The target is cellulose synthase operon protein D from Gluconobacter.

Target sequence: MAIDFTLLLTELAREFDQQAGADARDSFLRKVGYRIACRVTLPPCETLLNLELEMNVQLATLGWGQTSLSLAETQARLRLTHDGLPSLGSTGTPPGSWLTACLAGLYEQWLMDQPNAAEGCRITWDPQTPANSIGSLLFEYGQ

Starting minibinder sequence: NNYSPKEKEEILIMLIYYLFEYIKNYRKYKELKESGENGKSSEEELKELKEAAEKYKDLAIDAIVDLIV

All structures and binding outcomes here are computed predictions, with no measurements behind them.

## Design 1: position 68

Binder isoleucine 68, which rests against target Ile36 and Trp64, is mutated to leucine. The result ranks worse than the starting sequence, which remains the working design. Leu68 keeps the Trp64 contact but loses Ile36, suggesting that side-chain shape matters here even when size is unchanged.

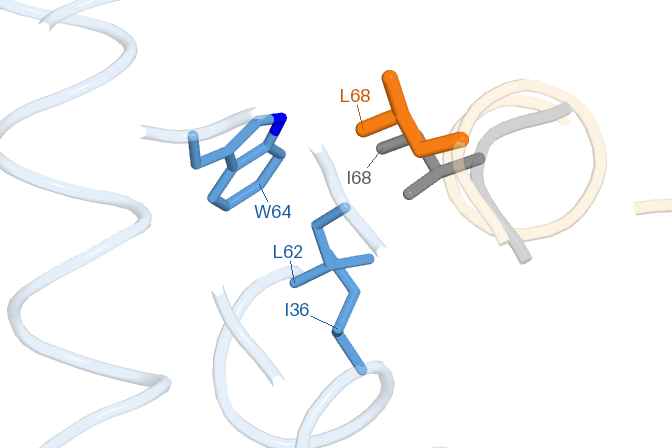
Isoleucine 68 to leucine, with the old side chain gray, the new one orange and target Ile36, Leu62 and Trp64 blue. Each close-up shows one of several predicted models, with close polar atoms joined by dashes; the description keeps to bonds found in a majority of the models.

## Design 2: positions 9 and 61

The mutations are glutamate 9 to tyrosine and isoleucine 61 to leucine. Glu9 touches target Phe5, while Ile61 lies among target Phe28, Lys31, Val32 and Arg35. Predicted binding is far worse, and both are dropped. No reliable bound structure emerges, so contacts cannot show which is responsible.

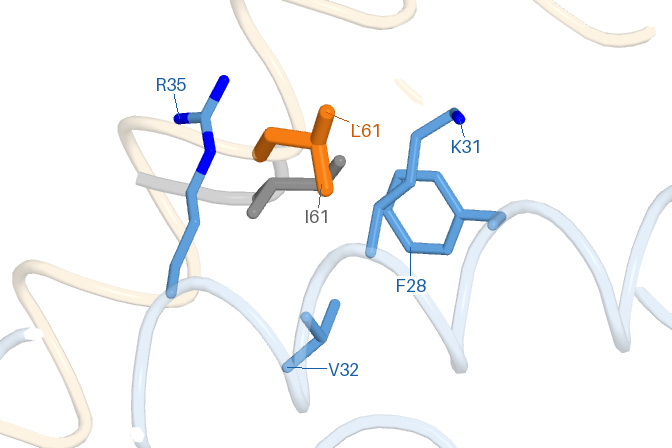
Isoleucine 61 to leucine, beside target Phe28, Lys31, Val32 and Arg35.

## Design 3: position 65

Valine 65 to alanine shortens a second-helix side chain that meets target Ile36 and Arg39. This is predicted to weaken binding greatly and is set aside. The binder's placement becomes uncertain, perhaps because the starting interface cannot spare that hydrophobic contact.

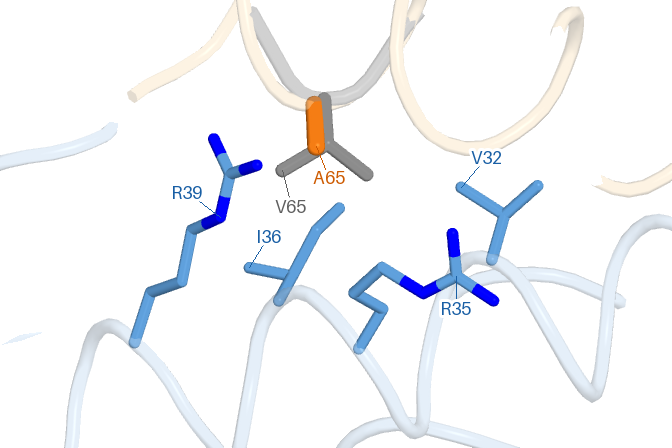
Valine 65 to alanine, beside target Val32, Arg35, Ile36 and Arg39.

## Design 4: positions 61 and 64

Isoleucine 61 to tryptophan and isoleucine 64 to glutamine alter residues that both lean on target Phe28 and Val32. The design ranks far worse and is discarded. Its modelled complex is unreliable, but crowding by tryptophan or burial of glutamine's polar amide could explain the loss.

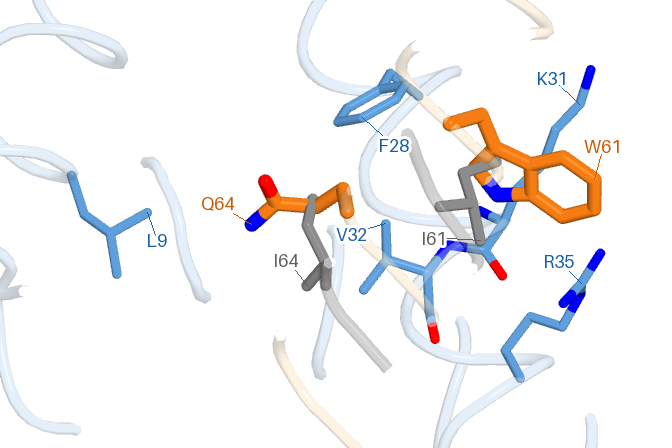
Isoleucine 61 to tryptophan and isoleucine 64 to glutamine, near target Phe28 and Val32.

## Design 5: positions 12, 19, 58 and 65

In the binder's first helix, leucine 12 to valine changes a contact with target Phe5, and leucine 19 to phenylalanine one with target Phe16 and Phe28. In the second, aspartate 58 to alanine replaces a salt-bridge partner of target Arg35, and valine 65 to glutamate a neighbor of target Ile36 and Arg39. The combination is predicted to bind far worse and is dropped. With no dependable placement, a charge beside nonpolar Ile36 is only one possible cause.

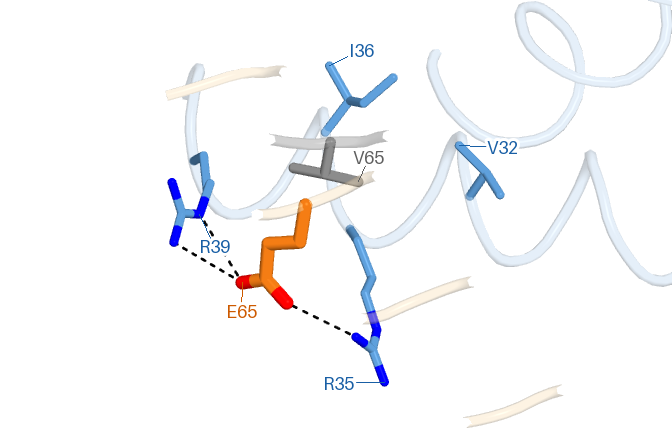
Valine 65 to glutamate, near target Ile36 and Arg39.

## Design 6: positions 57 and 65

Lysine 57 to glutamate accompanies valine 65 to alanine. Lys57 lies against target Phe28, and Val65 against target Ile36 and Arg39. The pair ranks far better and becomes the working design.

Glu57 keeps the Phe28 contact and forms a salt bridge with target Lys31. Ala65 touches only Arg39, which also gains a bridge to binder Asp62. Because the alanine alone fares badly in design 3, the improvement points to Glu57, which probably turns repulsion from Lys31 into attraction.

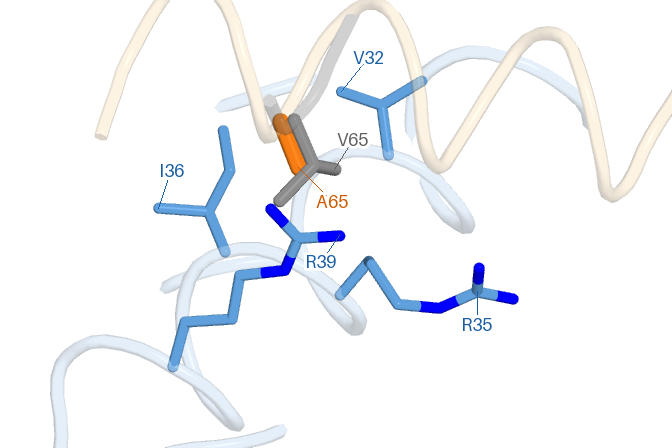
Valine 65 to alanine, with target Val32, Arg35, Ile36 and Arg39.

## Design 7: positions 61 and 66

Isoleucine 61 to asparagine alters the contact around target Phe28 and Val32, and aspartate 66 to serine replaces a salt-bridge partner of target Arg39. Predicted binding weakens sharply, and neither is kept. The binder cannot be placed reliably, possibly because hydrophobic contact and charge attraction diminish together.

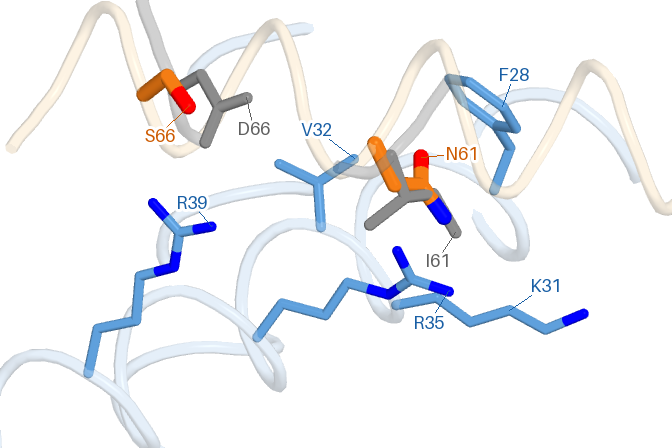
Isoleucine 61 to asparagine and aspartate 66 to serine, near target Phe28, Val32 and Arg39.

## Design 8: position 61

Isoleucine 61 to valine removes one carbon from the side chain facing target Phe28, Lys31, Val32 and Arg35. It ranks worse, so the working design stands. Valine reaches the same residues but presumably fills the space less fully.

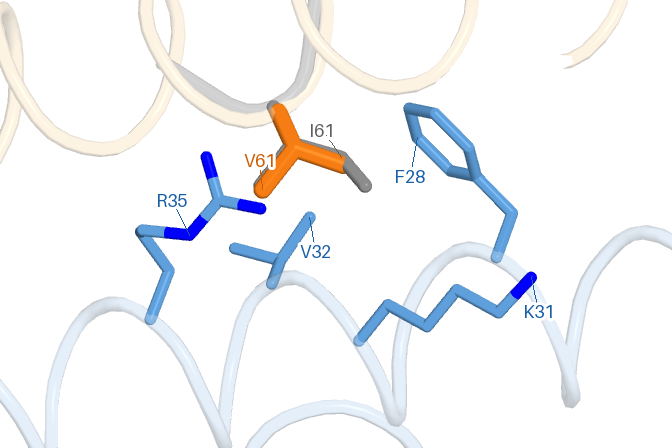
Isoleucine 61 to valine, among target Phe28, Lys31, Val32 and Arg35.

## Design 9: positions 57 and 68

Glutamate 57 to lysine reverses the charge paired with target Lys31, while isoleucine 68 to phenylalanine enlarges the residue on target Ile36 and Trp64. The design ranks far worse and is dropped. It lacks a trustworthy bound structure. Restoring the Lys57 and Ala65 combination of design 3 may suffice to explain this, leaving phenylalanine's effect unknown.

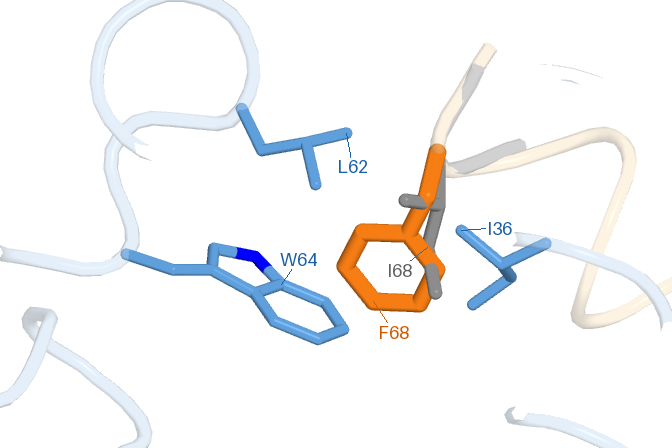
Isoleucine 68 to phenylalanine, beside target Ile36, Leu62 and Trp64.

## Design 10: positions 20, 57, 60 and 62

The mutations are phenylalanine 20 to histidine, glutamate 57 to methionine, alanine 60 to lysine and aspartate 62 to proline. Phe20 touches target Leu12 and Glu15, Ala60 touches target Phe28, and the acids pair with target Lys31, Arg35 and Arg39. Binding is predicted to be far weaker, and none is retained. The complex is uncertain, but the added positive character probably suits this basic surface poorly, and proline may distort the helix.

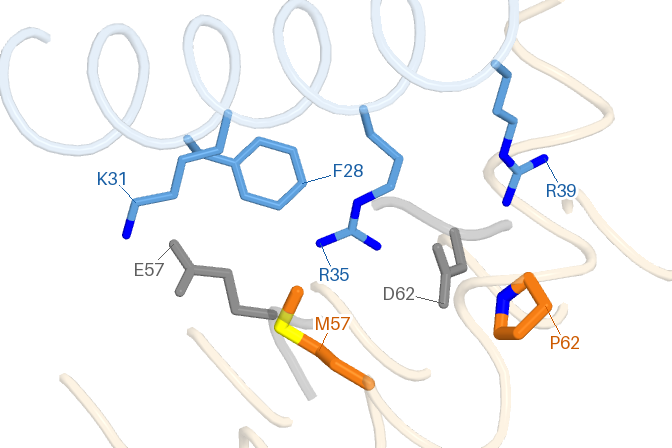
Glutamate 57 to methionine and aspartate 62 to proline, superimposed on the earlier design's pose near target Phe28, Lys31, Arg35 and Arg39.

## Design 11: positions 19, 23, 27 and 65

Leucine 19 to valine, isoleucine 23 to tryptophan and arginine 27 to alanine alter the face covering target Phe16, Gln19 and Phe28. Alanine 65 to tryptophan changes a contact with target Arg39. The set ranks far worse and is discarded. No clear binding arrangement emerges, though the bulky tryptophans might hold the helices off the target.

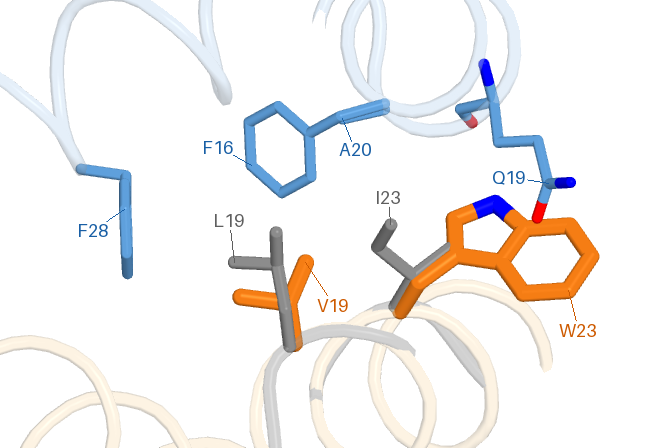
Isoleucine 23 to tryptophan and leucine 19 to valine, superimposed on the earlier design's pose near target Phe16, Gln19, Ala20 and Phe28.

## Design 12: positions 23, 57, 62 and 64

This design combines isoleucine 23 to valine, glutamate 57 to glutamine, aspartate 62 to valine and isoleucine 64 to leucine. Ile23 meets target Phe16 and Gln19, Ile64 meets target Phe28 and Val32, and the acids bridge to target Lys31, Arg35 and Arg39. It is predicted to bind far worse and is not adopted.

Val23 adds target Ala20, and Leu64 keeps its neighbors. However, Gln57 only hydrogen-bonds to Lys31, Val62 merely touches Arg35, and binder Asp58 loses its bridge to Arg35. Lost charge pairing is the likeliest cause.

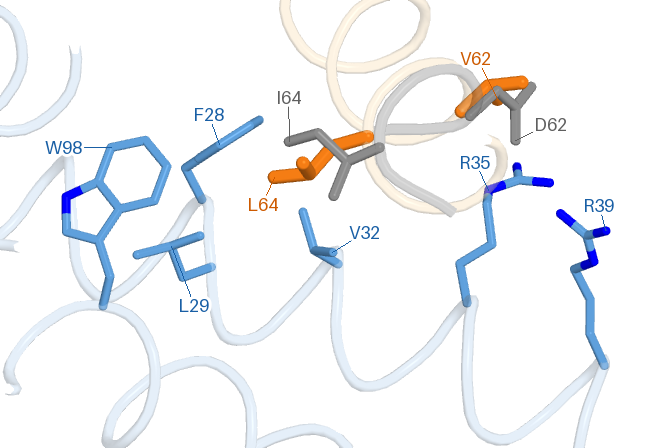
Isoleucine 64 to leucine and aspartate 62 to valine, near target Phe28, Val32, Arg35 and Arg39.

## Design 13: positions 8, 9, 61 and 64

Lysine 8 to glutamine and glutamate 9 to isoleucine join isoleucine 61 to valine and isoleucine 64 to leucine. Lys8 has no lasting target contact, Glu9 touches target Phe5, and Ile61 and Ile64 share target Phe28 and Val32. The result ranks better, and all four enter the working design.

Ile9 reaches target Ile3 as well as Phe5, Gln8 stays free, and positions 61 and 64 keep their partners. Binder Leu12 gains target Leu8, and binder Leu19 gains target Leu12. Meanwhile Ala65 shifts from target Arg39 to Arg35, and Glu57 leaves target Phe28. Since Val61 alone ranks worse, broader hydrophobic contact along the first helix plausibly supplies the gain, though no single mutation can be credited.

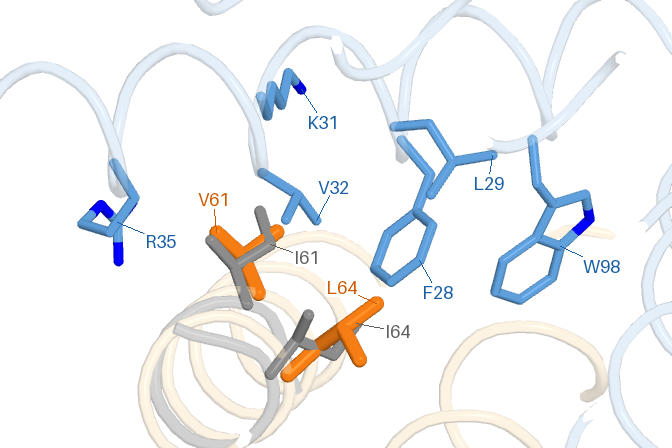
Isoleucine 61 to valine and isoleucine 64 to leucine, near target Phe28, Lys31, Val32 and Arg35.

## Design 14: position 22

Tyrosine 22 to phenylalanine removes the hydroxyl from a ring lying on target Phe16. The mutation is predicted to strengthen binding and is carried forward. Phe22 also reaches target Ala24. Elsewhere, binder Gln8 meets target Phe5, and Asp62 loses its bridge to target Arg39. The less polar ring probably settles more easily against the nonpolar Phe16 and Ala24.

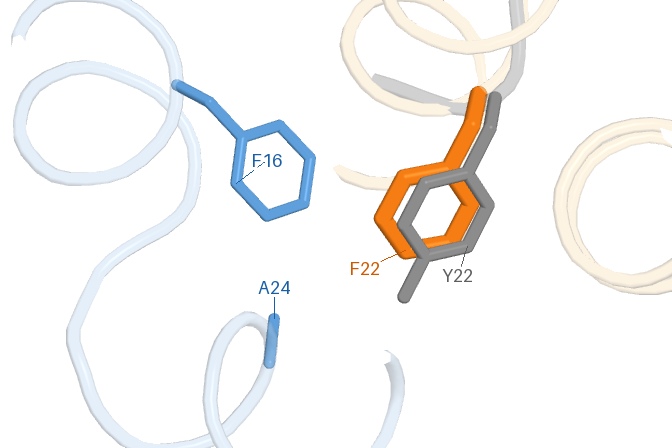
Tyrosine 22 to phenylalanine, beside target Phe16 and Ala24.

## Design 15: positions 64 and 68

Leucine 64 to phenylalanine changes a contact with target Phe28 and Val32, and isoleucine 68 to threonine one with target Ile36 and Trp64. The pair ranks far worse and is dropped. Phe64 adds target Leu29 and Trp98, Thr68 keeps its neighbors, and Asp62 regains target Arg39, so the contacts do not explain the loss. The ring may crowd the interface, or threonine may be too polar.

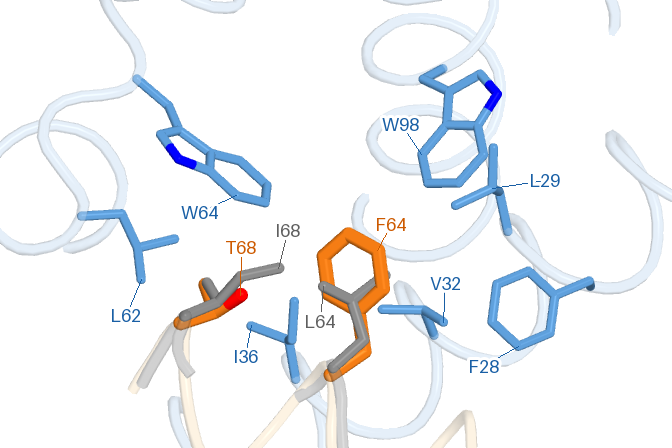
Leucine 64 to phenylalanine and isoleucine 68 to threonine, among target Phe28, Leu29, Val32, Ile36, Trp64 and Trp98.

## Design 16: positions 61 and 66

Valine 61 to alanine shrinks the residue facing target Phe28, Lys31, Val32 and Arg35, and aspartate 66 to valine replaces an acid bridging to target Arg39. Predicted binding is about the same, so the working design stays. Ala61 keeps those neighbors, while Val66 only grazes Arg39. A new hydrogen bond from binder Glu57 to the Phe28 backbone and a bridge from binder Asp58 to Lys31 may compensate.

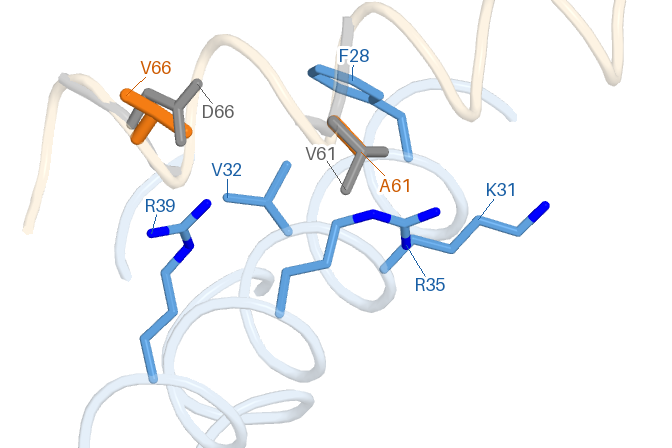
Valine 61 to alanine and aspartate 66 to valine, near target Phe28, Lys31, Val32, Arg35 and Arg39.

## Design 17: position 20

Phenylalanine 20 to glycine deletes a ring resting on target Leu12 and Glu15. The design ranks about level and is not adopted. Gly20 makes no lasting contact and binder Gln8 leaves target Phe5, suggesting that these interactions contribute little.

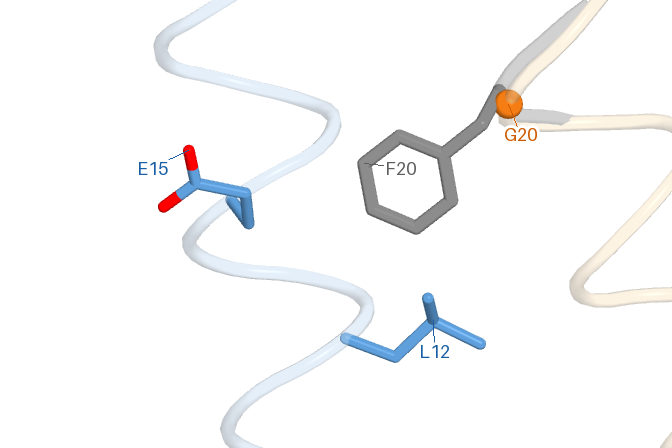
Phenylalanine 20 to glycine, beside target Leu12 and Glu15.

## Design 18: positions 16, 22, 27 and 62

The mutations are isoleucine 16 to methionine, phenylalanine 22 to tyrosine, arginine 27 to glutamine and aspartate 62 to tryptophan. Their respective target partners are Leu12, the Phe16 and Ala24 patch, Gln19 and Arg35. Together they are predicted to weaken binding greatly and are discarded.

Met16 keeps its contact, but binder Tyr22 and Tyr26 both lose Ala24. Gln27 hydrogen-bonds to the backbone of Gln19 but not its side chain, and Trp62 touches Arg35 without a salt bridge. These losses probably add up.

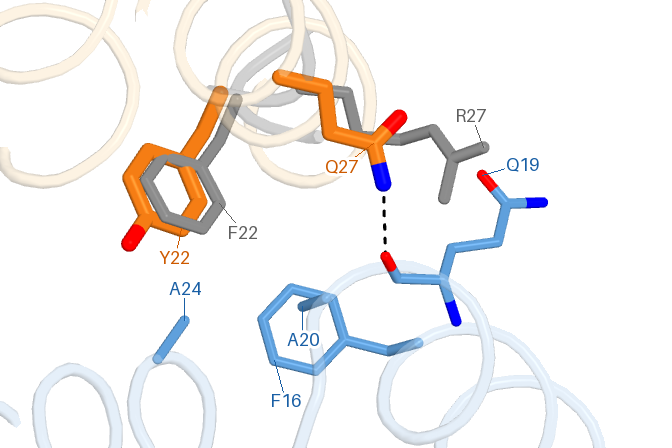
Phenylalanine 22 to tyrosine and arginine 27 to glutamine, near target Phe16, Gln19, Ala20 and Ala24.

## Design 19: positions 43, 45, 61 and 65

Glutamate 43 to lysine and glutamate 45 to leucine affect residues outside the interface. Valine 61 to isoleucine and alanine 65 to valine restore starting residues at sites touching target Arg35, with position 61 also on target Phe28, Lys31 and Val32. The ranking is essentially unchanged, and none is kept. Ile61 has the same partners, Val65 adds target Ile36 and Arg39, and binder Asp58 gains a backbone hydrogen bond to Arg35. Binder Leu64 and Gln8 lose target Phe28 and Phe5 respectively, perhaps cancelling those gains.

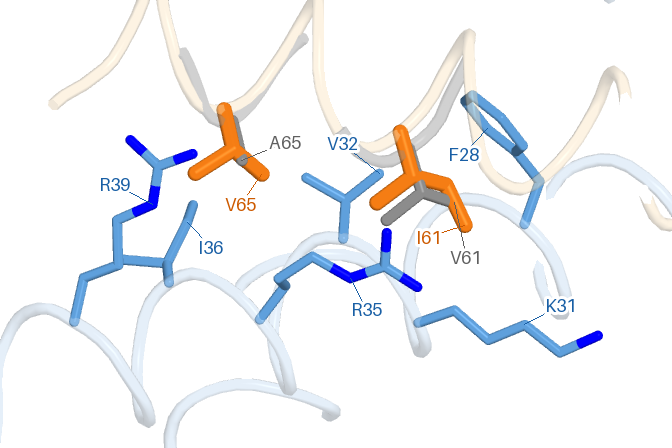
Valine 61 to isoleucine and alanine 65 to valine, near target Phe28, Val32, Arg35, Ile36 and Arg39.

## What the target favors

Design 14 is the best overall and ranks far better than the start, with a confidently modelled interface. It carries Gln8, Ile9, Phe22, Glu57, Val61, Leu64 and Ala65.

Final sequence: NNYSPKEQIEILIMLIYYLFEFIKNYRKYKELKESGENGKSSEEELKELKEAAEKYEDLAVDALADLIV

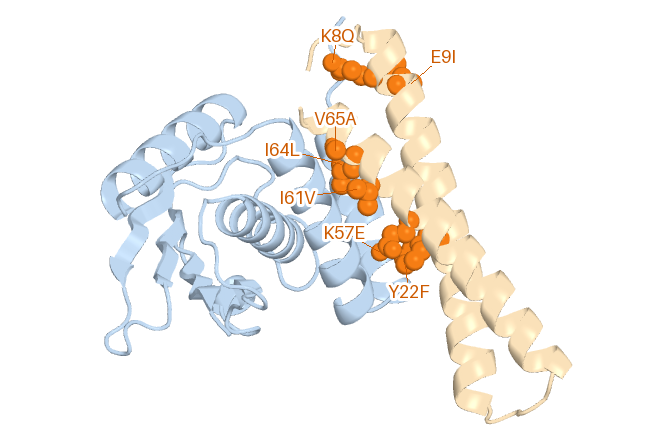
The final complex, with the target pale blue, the binder pale orange and side chains that differ from the start as orange spheres.

The predictions favor an acidic second helix facing target Lys31, Arg35 and Arg39. Binder Glu57 has the clearest support. Asp58 and Asp62 appear useful, while Asp66 is replaceable in at least one setting. Beside these acids, aliphatic residues at binder positions 61, 64 and 68 cover target Phe28, Val32, Ile36 and Trp64. Isoleucine is preferred at 68, and isoleucine or leucine serves at 64. Depending on the surrounding sequence, position 61 accepts isoleucine, valine or alanine, and position 65 valine or alanine.

On the first helix, the predictions favor hydrophobic residues at 9, 12, 16, 19 and 23 along the target stretch from Ile3 to Phe16, and phenylalanine over tyrosine at 22. Binder Arg27 supplies hydrogen bonding to target Gln19, whereas Phe20 seems dispensable.

The predictions argue against lysine at binder position 57 and against removing several interface acids together. They also disfavor proline within the helix and bulky aromatic or polar residues at 61, 64, 65 and 68, although that evidence comes only from combined mutations.